Q: What surface does this 70-residue minibinder cover on its target, a bacterial TIGR03668 family PPOX class F420-dependent oxidoreductase?

Target: MPPALSPETVEDRLRHWPVARLATLRDSGAAHLVPVVFHWEGSRLWIPVDGKPKRDRELERVRNIERDPRATLLVDAYGDDWAALWWIHLEGRATIRRDEASEDFGDAAEGLRRKYPQYQDVPLFRGVPTLIEITPERQTSWCARDGSSGGSEGANATDPPNGGQGRAETEDE

Starting binder: NLEKYSDKFKRLYRRLDRKYGDSDNDDAFMQFMIMESMFLRDTPEITDEAFEKFKDKFNETFGISDDDDD

Co-folded model of the target and the binder:
Amino acid sequence: MPPALSPETVEDRLRHWPVARLATLRDSGAAHLVPVVFHWEGSRLWIPVDGKPKRDRELERVRNIERDPRATLLVDAYGDDWAALWWIHLEGRATIRRDEASEDFGDAAEGLRRKYPQYQDVPLFRGVPTLIEITPERQTSWCARDGSSGGSEGANATDPPNGGQGRAETEDE
Amino acid sequence: NLEKYSDKFKRLYRRLDRKYGDSDNDDAFMQFMIMESMFLRDTPEITDEAFEKFKDKFNETFGISDDDDD
């Protein structure tokens, strides 16, 4: 049986893991893929638009979402410790929110400040307060060992081993 | 960790802002947020040595040298 994370583990990792990869669709149909910070509040995921105090330029991910709301997130831990590997894949629809007076916008901003305490020292919003709201439509996950057996050995695939040590043991130079 | 490193992190933010604050297409501030978040998660007790290693990675990642710190 292919191992998936338990719903409790998915919830815990979405609440506490610091980075995700956000994919949006360019006008050409190619993927635009960037790392982001995010807040999960149990049903929706919120990503701050932390652009510079620029007068008028939209980030590519914002332009992409306004044109085509389909968005995908990957939240993952992939390093040299093969027993600690996992990923969570969320497919859904994104909405650009600028309604800072609304209750859920305010709650999301507070959730971001709680998850990332460095926002006490740096501004959450450097221009017009803007959040990307993602409503998941499909969720899948995988884990190597915690909570289930390792993958089904990737039927017919030789999973490449991750060499070296896990992130906690290796410091980037 | 405790606020004893807050001034040092603020100094790094100011360096980032000086270099990237007027740039149009820079995700530098998102990258800084991610780097600091990973560091804080992985380093529950910050030491001077750990902070200096983080600062070295910051300098390398953003193309900032200690000599450029004005």

A: It covers a patch made largely of loops and short helices. The binder's second helix lies across the target's V19, P35, V36, V37, Y116, Q118 and Y119, while its first helix meets D121, V122 and P123. Acidic residues in and just after the connecting loop face the target's basic K54, R57 and R61. Every structure and binding outcome here is computed, with no measurement behind it.

Q: How does Y13M/S23Y, in the first helix and the loop, compare with the start?

A: It ranks worse. M13 keeps the target's V122 but loses P123. Y23 lies along the target's G51 to K54 and L59, without serine's backbone hydrogen bond to K54. Either mutation could be responsible.

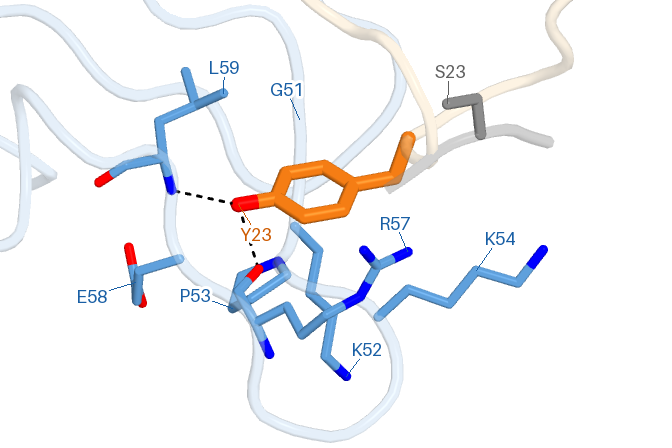
S23Y near the target's G51 to K54 and L59, with the old side chain gray, the new one orange and target residues blue. The close-ups each come from a single predicted structure, whose polar contacts are dashed; the discussion ignores those that don't recur across predictions.

Q: What about D26T/R41K, in the loop and second helix?

A: Predicted binding is weaker. The binder shifts, bringing T26 against the target's R126, which the binder's F29 no longer touches. K41 loses arginine's packing on the target's W17 and P18.

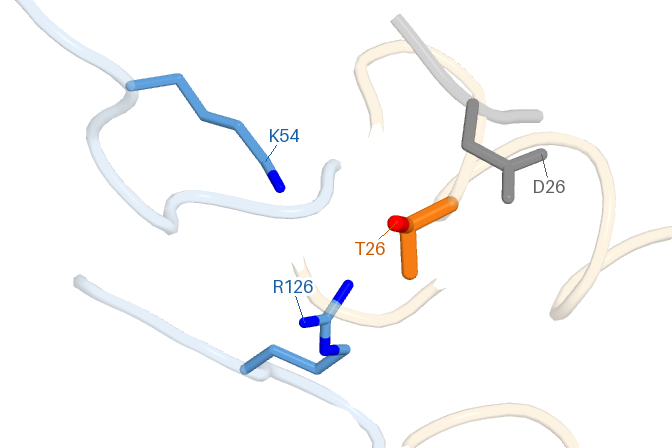
D26T with the target's K54 and R126.

Q: And M33P, in the middle of the second helix?

A: This mutant ranks worse. Methionine rests on the target's Y116, Q118 and Y119, whereas proline yields no reliable binding arrangement. Lacking a backbone NH, it probably disrupts the helix as well as removing that packing.

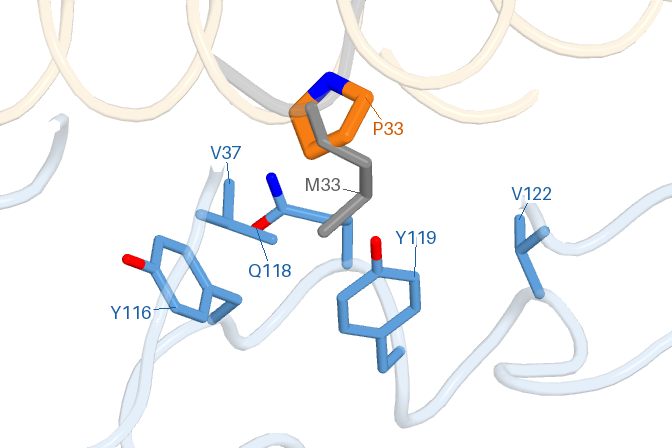
M33P with the target's Y116, Q118 and Y119.

Q: What does F29E do, earlier in that helix?

A: The ranking barely moves, so the start remains the best design so far. Packing on the target's R126 gives way to a salt bridge with K52, but the glutamate also sits near the acidic D50. Attraction and repulsion may roughly cancel.

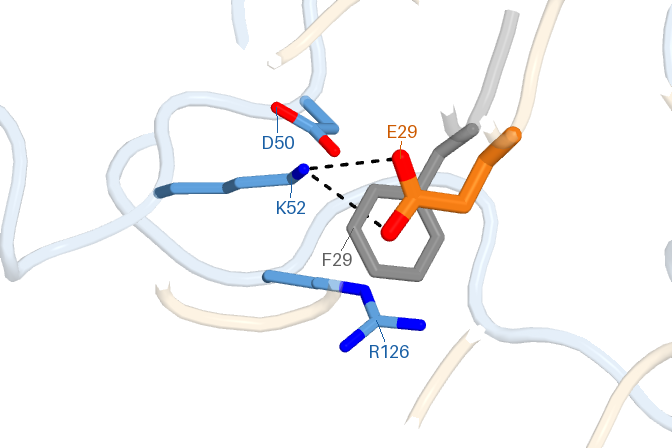
F29E with the target's D50, K52 and R126.

Q: How does D24R/M30F fare?

A: It ranks worse, and its placement on the target is uncertain. The loop's D24 pairs with the target's K54 and R57, which would likely repel arginine. On the second helix, a rigid ring may fit against the target's V36 and V37 less easily than methionine. The two effects cannot be separated.

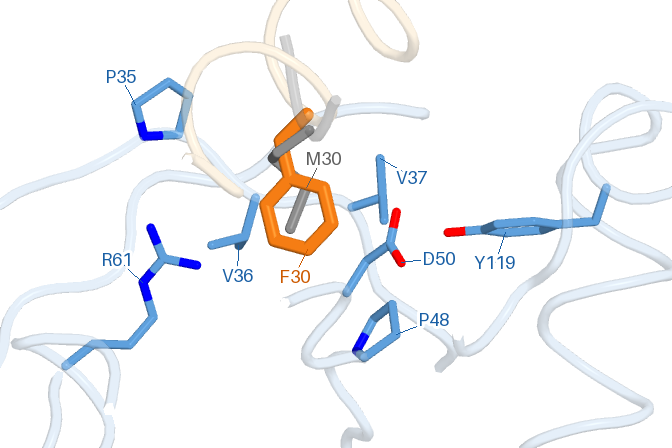
M30F with the target's V36, V37 and neighbors.

Q: What happens with L2R, at the start of the first helix?

A: Predicted binding is stronger, making this the best design so far. Leucine has no lasting contact, but arginine reaches the target's P117 and Q118 and forms a salt bridge with D121. Its length and positive charge both appear to suit this acidic spot.

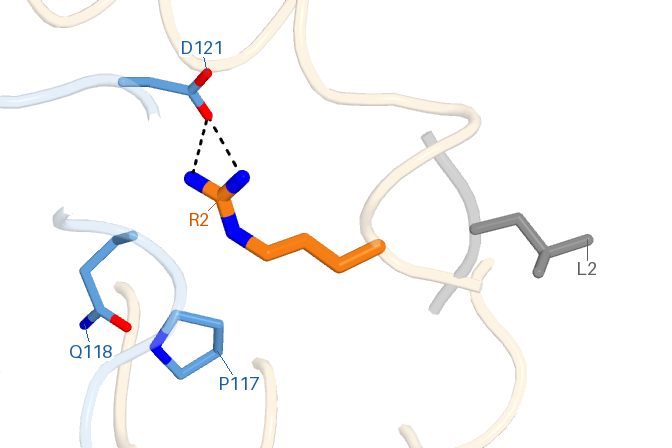
L2R with the target's P117, Q118 and D121.

Q: With R2 in place, what about S6D, a turn further along?

A: It ranks about the same and is not kept. Serine's hydrogen bond to the target's D121 disappears, and aspartate only grazes Q120 and D121. The binder's F32 and M33 gain packing on the target's V122, perhaps compensating.

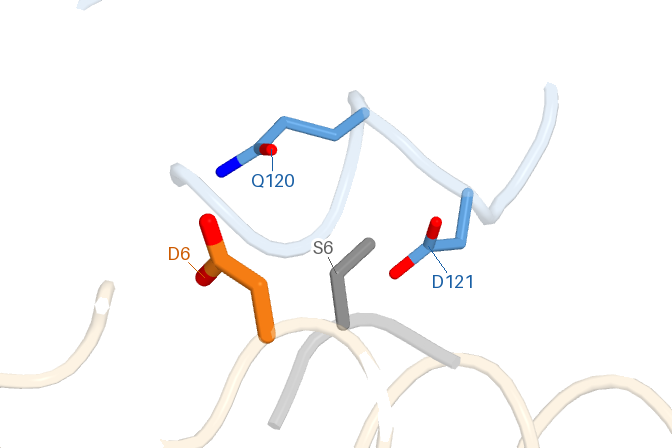
S6D with the target's Q120 and D121.

Q: And R41Q, late in the second helix?

A: Predicted binding is essentially unchanged, so arginine stays. Glutamine lies against the target's W17 and P18 as arginine does, suggesting that this contact needs no positive charge.

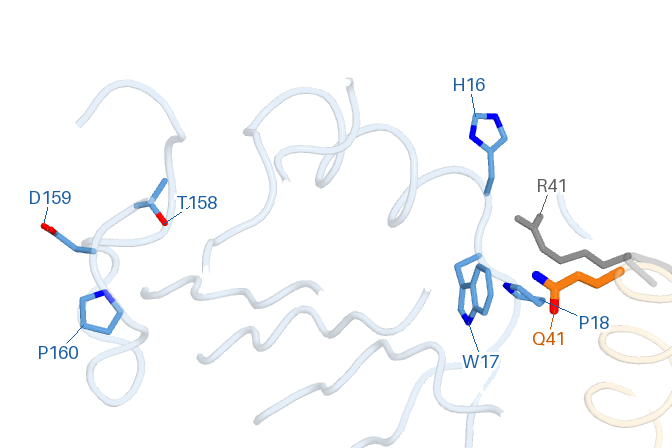
R41Q with the target's H16, W17 and P18.

Q: Where does D22I/N25Q, both in the loop, land?

A: It ranks worse. Neither original residue has a persistent contact here. I22 now meets the target's K52 and Q25 brushes R57, while the binder's D26 leaves the target's L59. Removing an acid near this basic surface may contribute, though neither mutation appears alone.

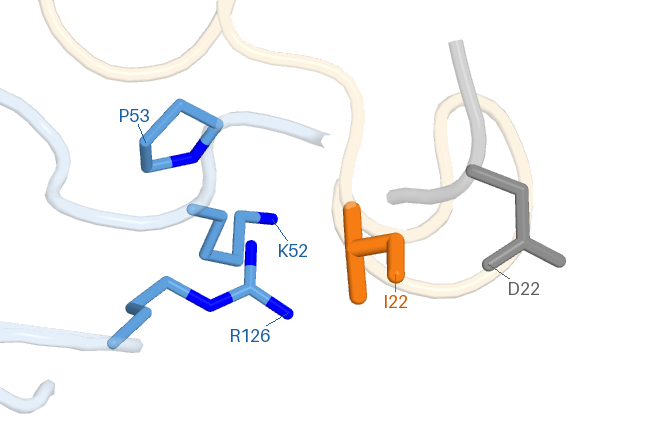
D22I with the target's K52, P53 and R126.

Q: What comes of L40P, in the second helix?

A: Predicted binding is far weaker. Leucine only skims the target's P117 and Q118, yet the damage spreads: the binder's R2 and S37 lose contacts with Q118, and R41 leaves the target's P18. A helix distorted by proline would explain that.

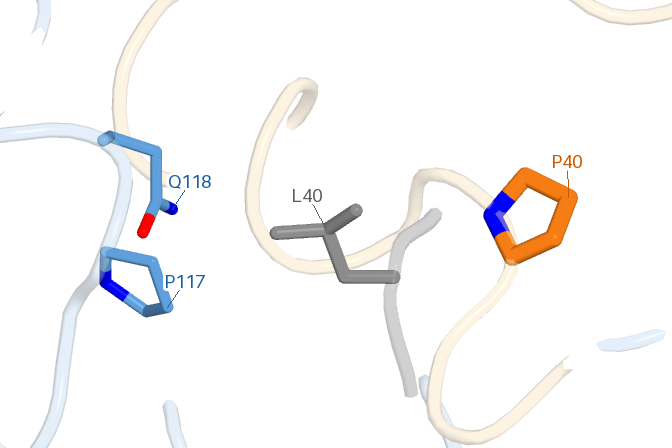
L40P with the target's P117 and Q118.

Q: How about L16F, in the first helix?

A: It ranks better and becomes the best design so far. Neither side chain has a steady hold on the target, so the effect is probably indirect, perhaps through packing within the binder. The binder's F32 and M33 gain contact with the target's V122, while S6 loses its hydrogen bond to D121.

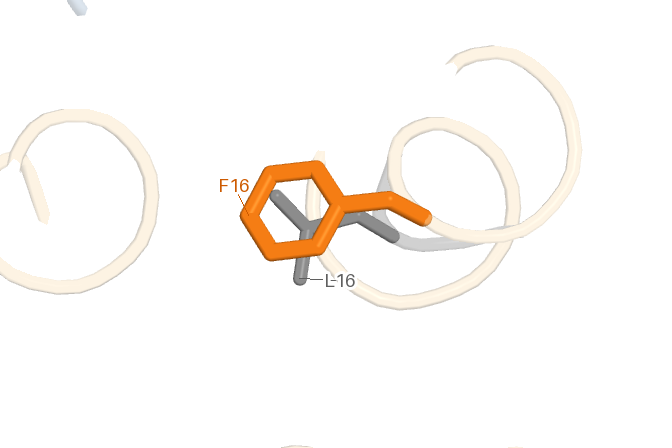
L16F, with no target residue close enough to be drawn.

Q: What does M33I/E36M do on the second helix?

A: Predicted binding strengthens, and both mutations carry forward. I33 trades the target's Y116 for V37, retaining Q118, Y119 and V122. M36 keeps glutamate's contact with Q118 and adds V122. The first helix also gains hydrogen bonds, from R2 to the target's Q120 and from S6 to D121. Nonpolar side chains plausibly suit these valines, though neither mutation can take sole credit.

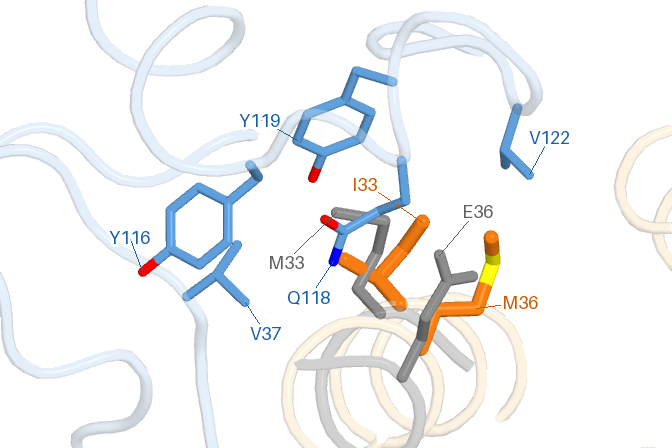
M33I/E36M with the target's V37, Q118, Y119 and V122.

Q: And Y13N/F29M, one in each helix?

A: That mutant ranks far worse. In the best design so far, both rings lie against the target's V122 and R126, and Y13 also covers P123. N13 instead hydrogen-bonds to D121, while M29 keeps only D50. The binder's D27 also loses its salt bridge to the target's R61. Giving up both rings together probably strips too much packing.

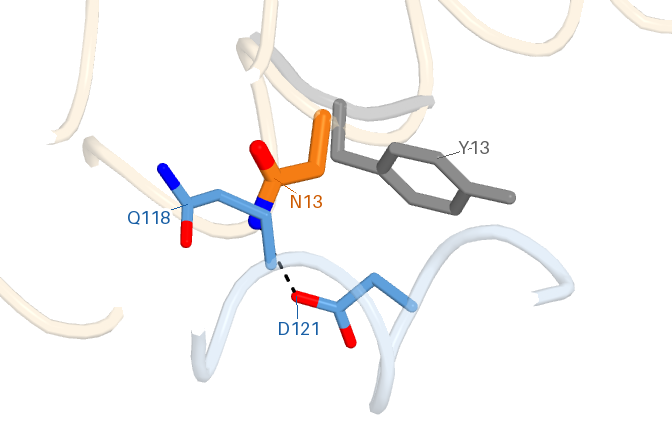
Y13N with the target's Q118 and D121.

Q: What is the result for N25D/D42E, in the loop and second helix?

A: It ranks better and is the new best design so far. Where asparagine hardly reaches the target's K52, D25 makes a backbone hydrogen bond to it. The binder's D24 and D26 gain hydrogen bonds to the target's R57 and E60, although D26 now sits near E60's negative charge. Position 42 has no regular contact before or after. An extra acid may settle the loop on this basic surface, but E42 could also contribute.

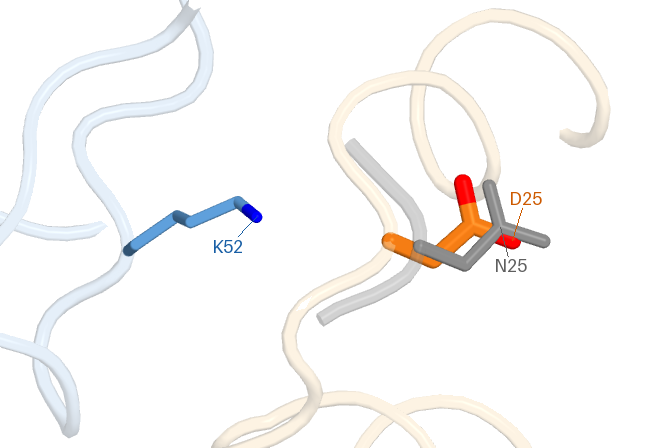
N25D with the target's K52.

Q: How does S6A/L40Y compare?

A: Predicted binding weakens. Alanine lacks the hydroxyl that bonds to the target's D121, while Y40 adds P117 to leucine's contact with Q118. The loop also loses bonds to the target's R57. Since S6D gives up the same hydrogen bond with little effect, that loss may not be the explanation.

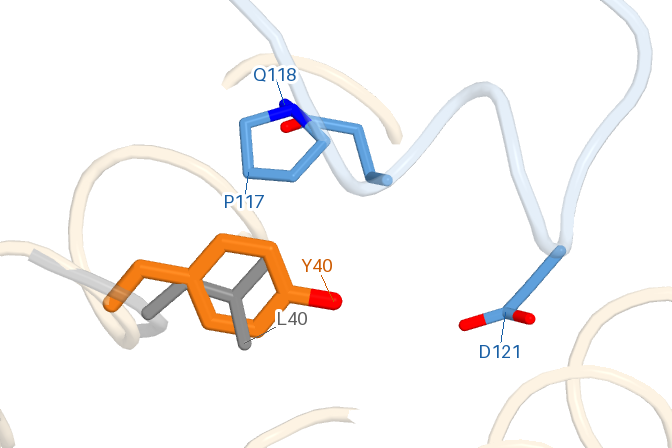
L40Y with the target's P117, Q118 and D121.

Q: What about Y13E/D22Q?

A: This pair ranks worse. E13 retains the target's V122 and P123 but loses R126. Q22 gives up aspartate's packing on K54 and its backbone hydrogen bond to R55. The binder's F29 also leaves V122, so the first helix, loop and second helix all lose contact.

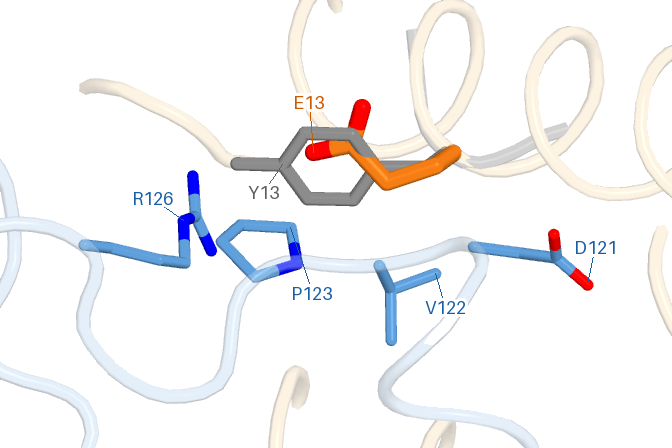
Y13E with the target's D121, V122, P123 and R126.

Q: And S37D, in the second helix?

A: The ranking holds about level, and serine stays. Both residues sit against the target's Y116, so a small charged side chain seems tolerable here.

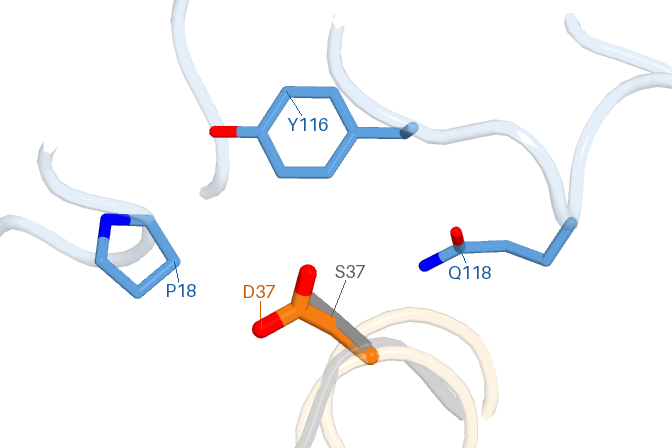
S37D with the target's P18, Y116 and Q118.

Q: What does F32Y/S37A do in the same helix?

A: Predicted binding is much weaker. Y32 still meets the target's V122 and A37 still meets Y116, so the local contacts do not explain the drop. Farther away, the binder's D24 and D26 lose hydrogen bonds to the target's R57 and E60.

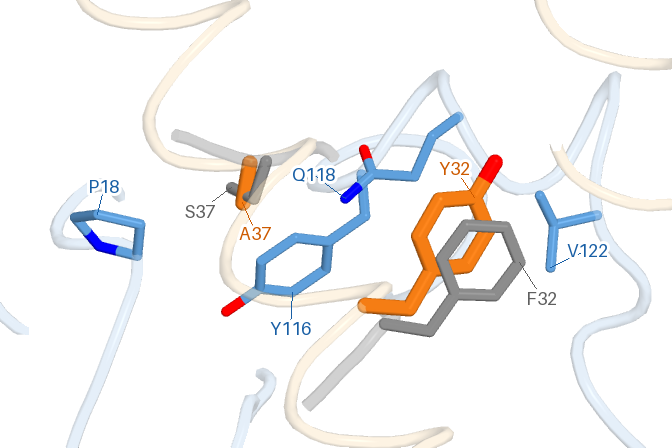
F32Y/S37A with the target's P18, Y116, Q118 and V122.

Q: Which design is best overall?

A: The one carrying L2R/L16F/N25D/M33I/E36M/D42E. It ranks far better than the start, and its interface is predicted with confidence.

Final binder: NREKYSDKFKRLYRRFDRKYGDSDDDDAFMQFIIMMSMFLRETPEITDEAFEKFKDKFNETFGISDDDDD

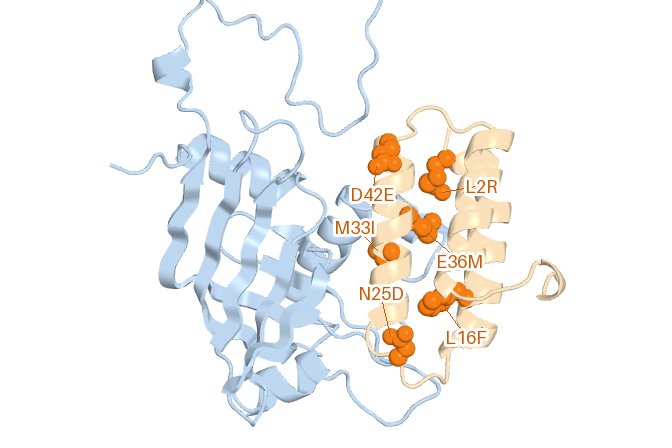
The final complex, with the target pale blue, the binder pale orange and side chains that differ from the start as orange spheres.

Q: What does this target want from a binder?

A: The predictions favor nonpolar side chains at binder positions 30, 33, 34 and 36, covering the target's V19, P35 to V37, Q118, Y119 and V122. Phenylalanine at 16 helps, apparently indirectly. Tyrosine at 13 and phenylalanine at 29 cover the target's V122 and R126. Every mutant replacing Y13 ranks worse, though each carries a second mutation, while position 29 tolerates glutamate in the starting design.

Around that center, the predictions favor complementary charges: arginine at binder position 2 for the target's D121, and aspartates at 22 and 24 to 27 facing its K52, K54, R55, R57 and R61. Positions 6 and 37 tolerate aspartate, and 41 tolerates glutamine.

They argue against proline in the second helix and, less firmly, against removing the loop's acids. Even a conservative pair such as F32Y/S37A can rank far worse while keeping its own contacts, so each mutation is best judged across the whole interface.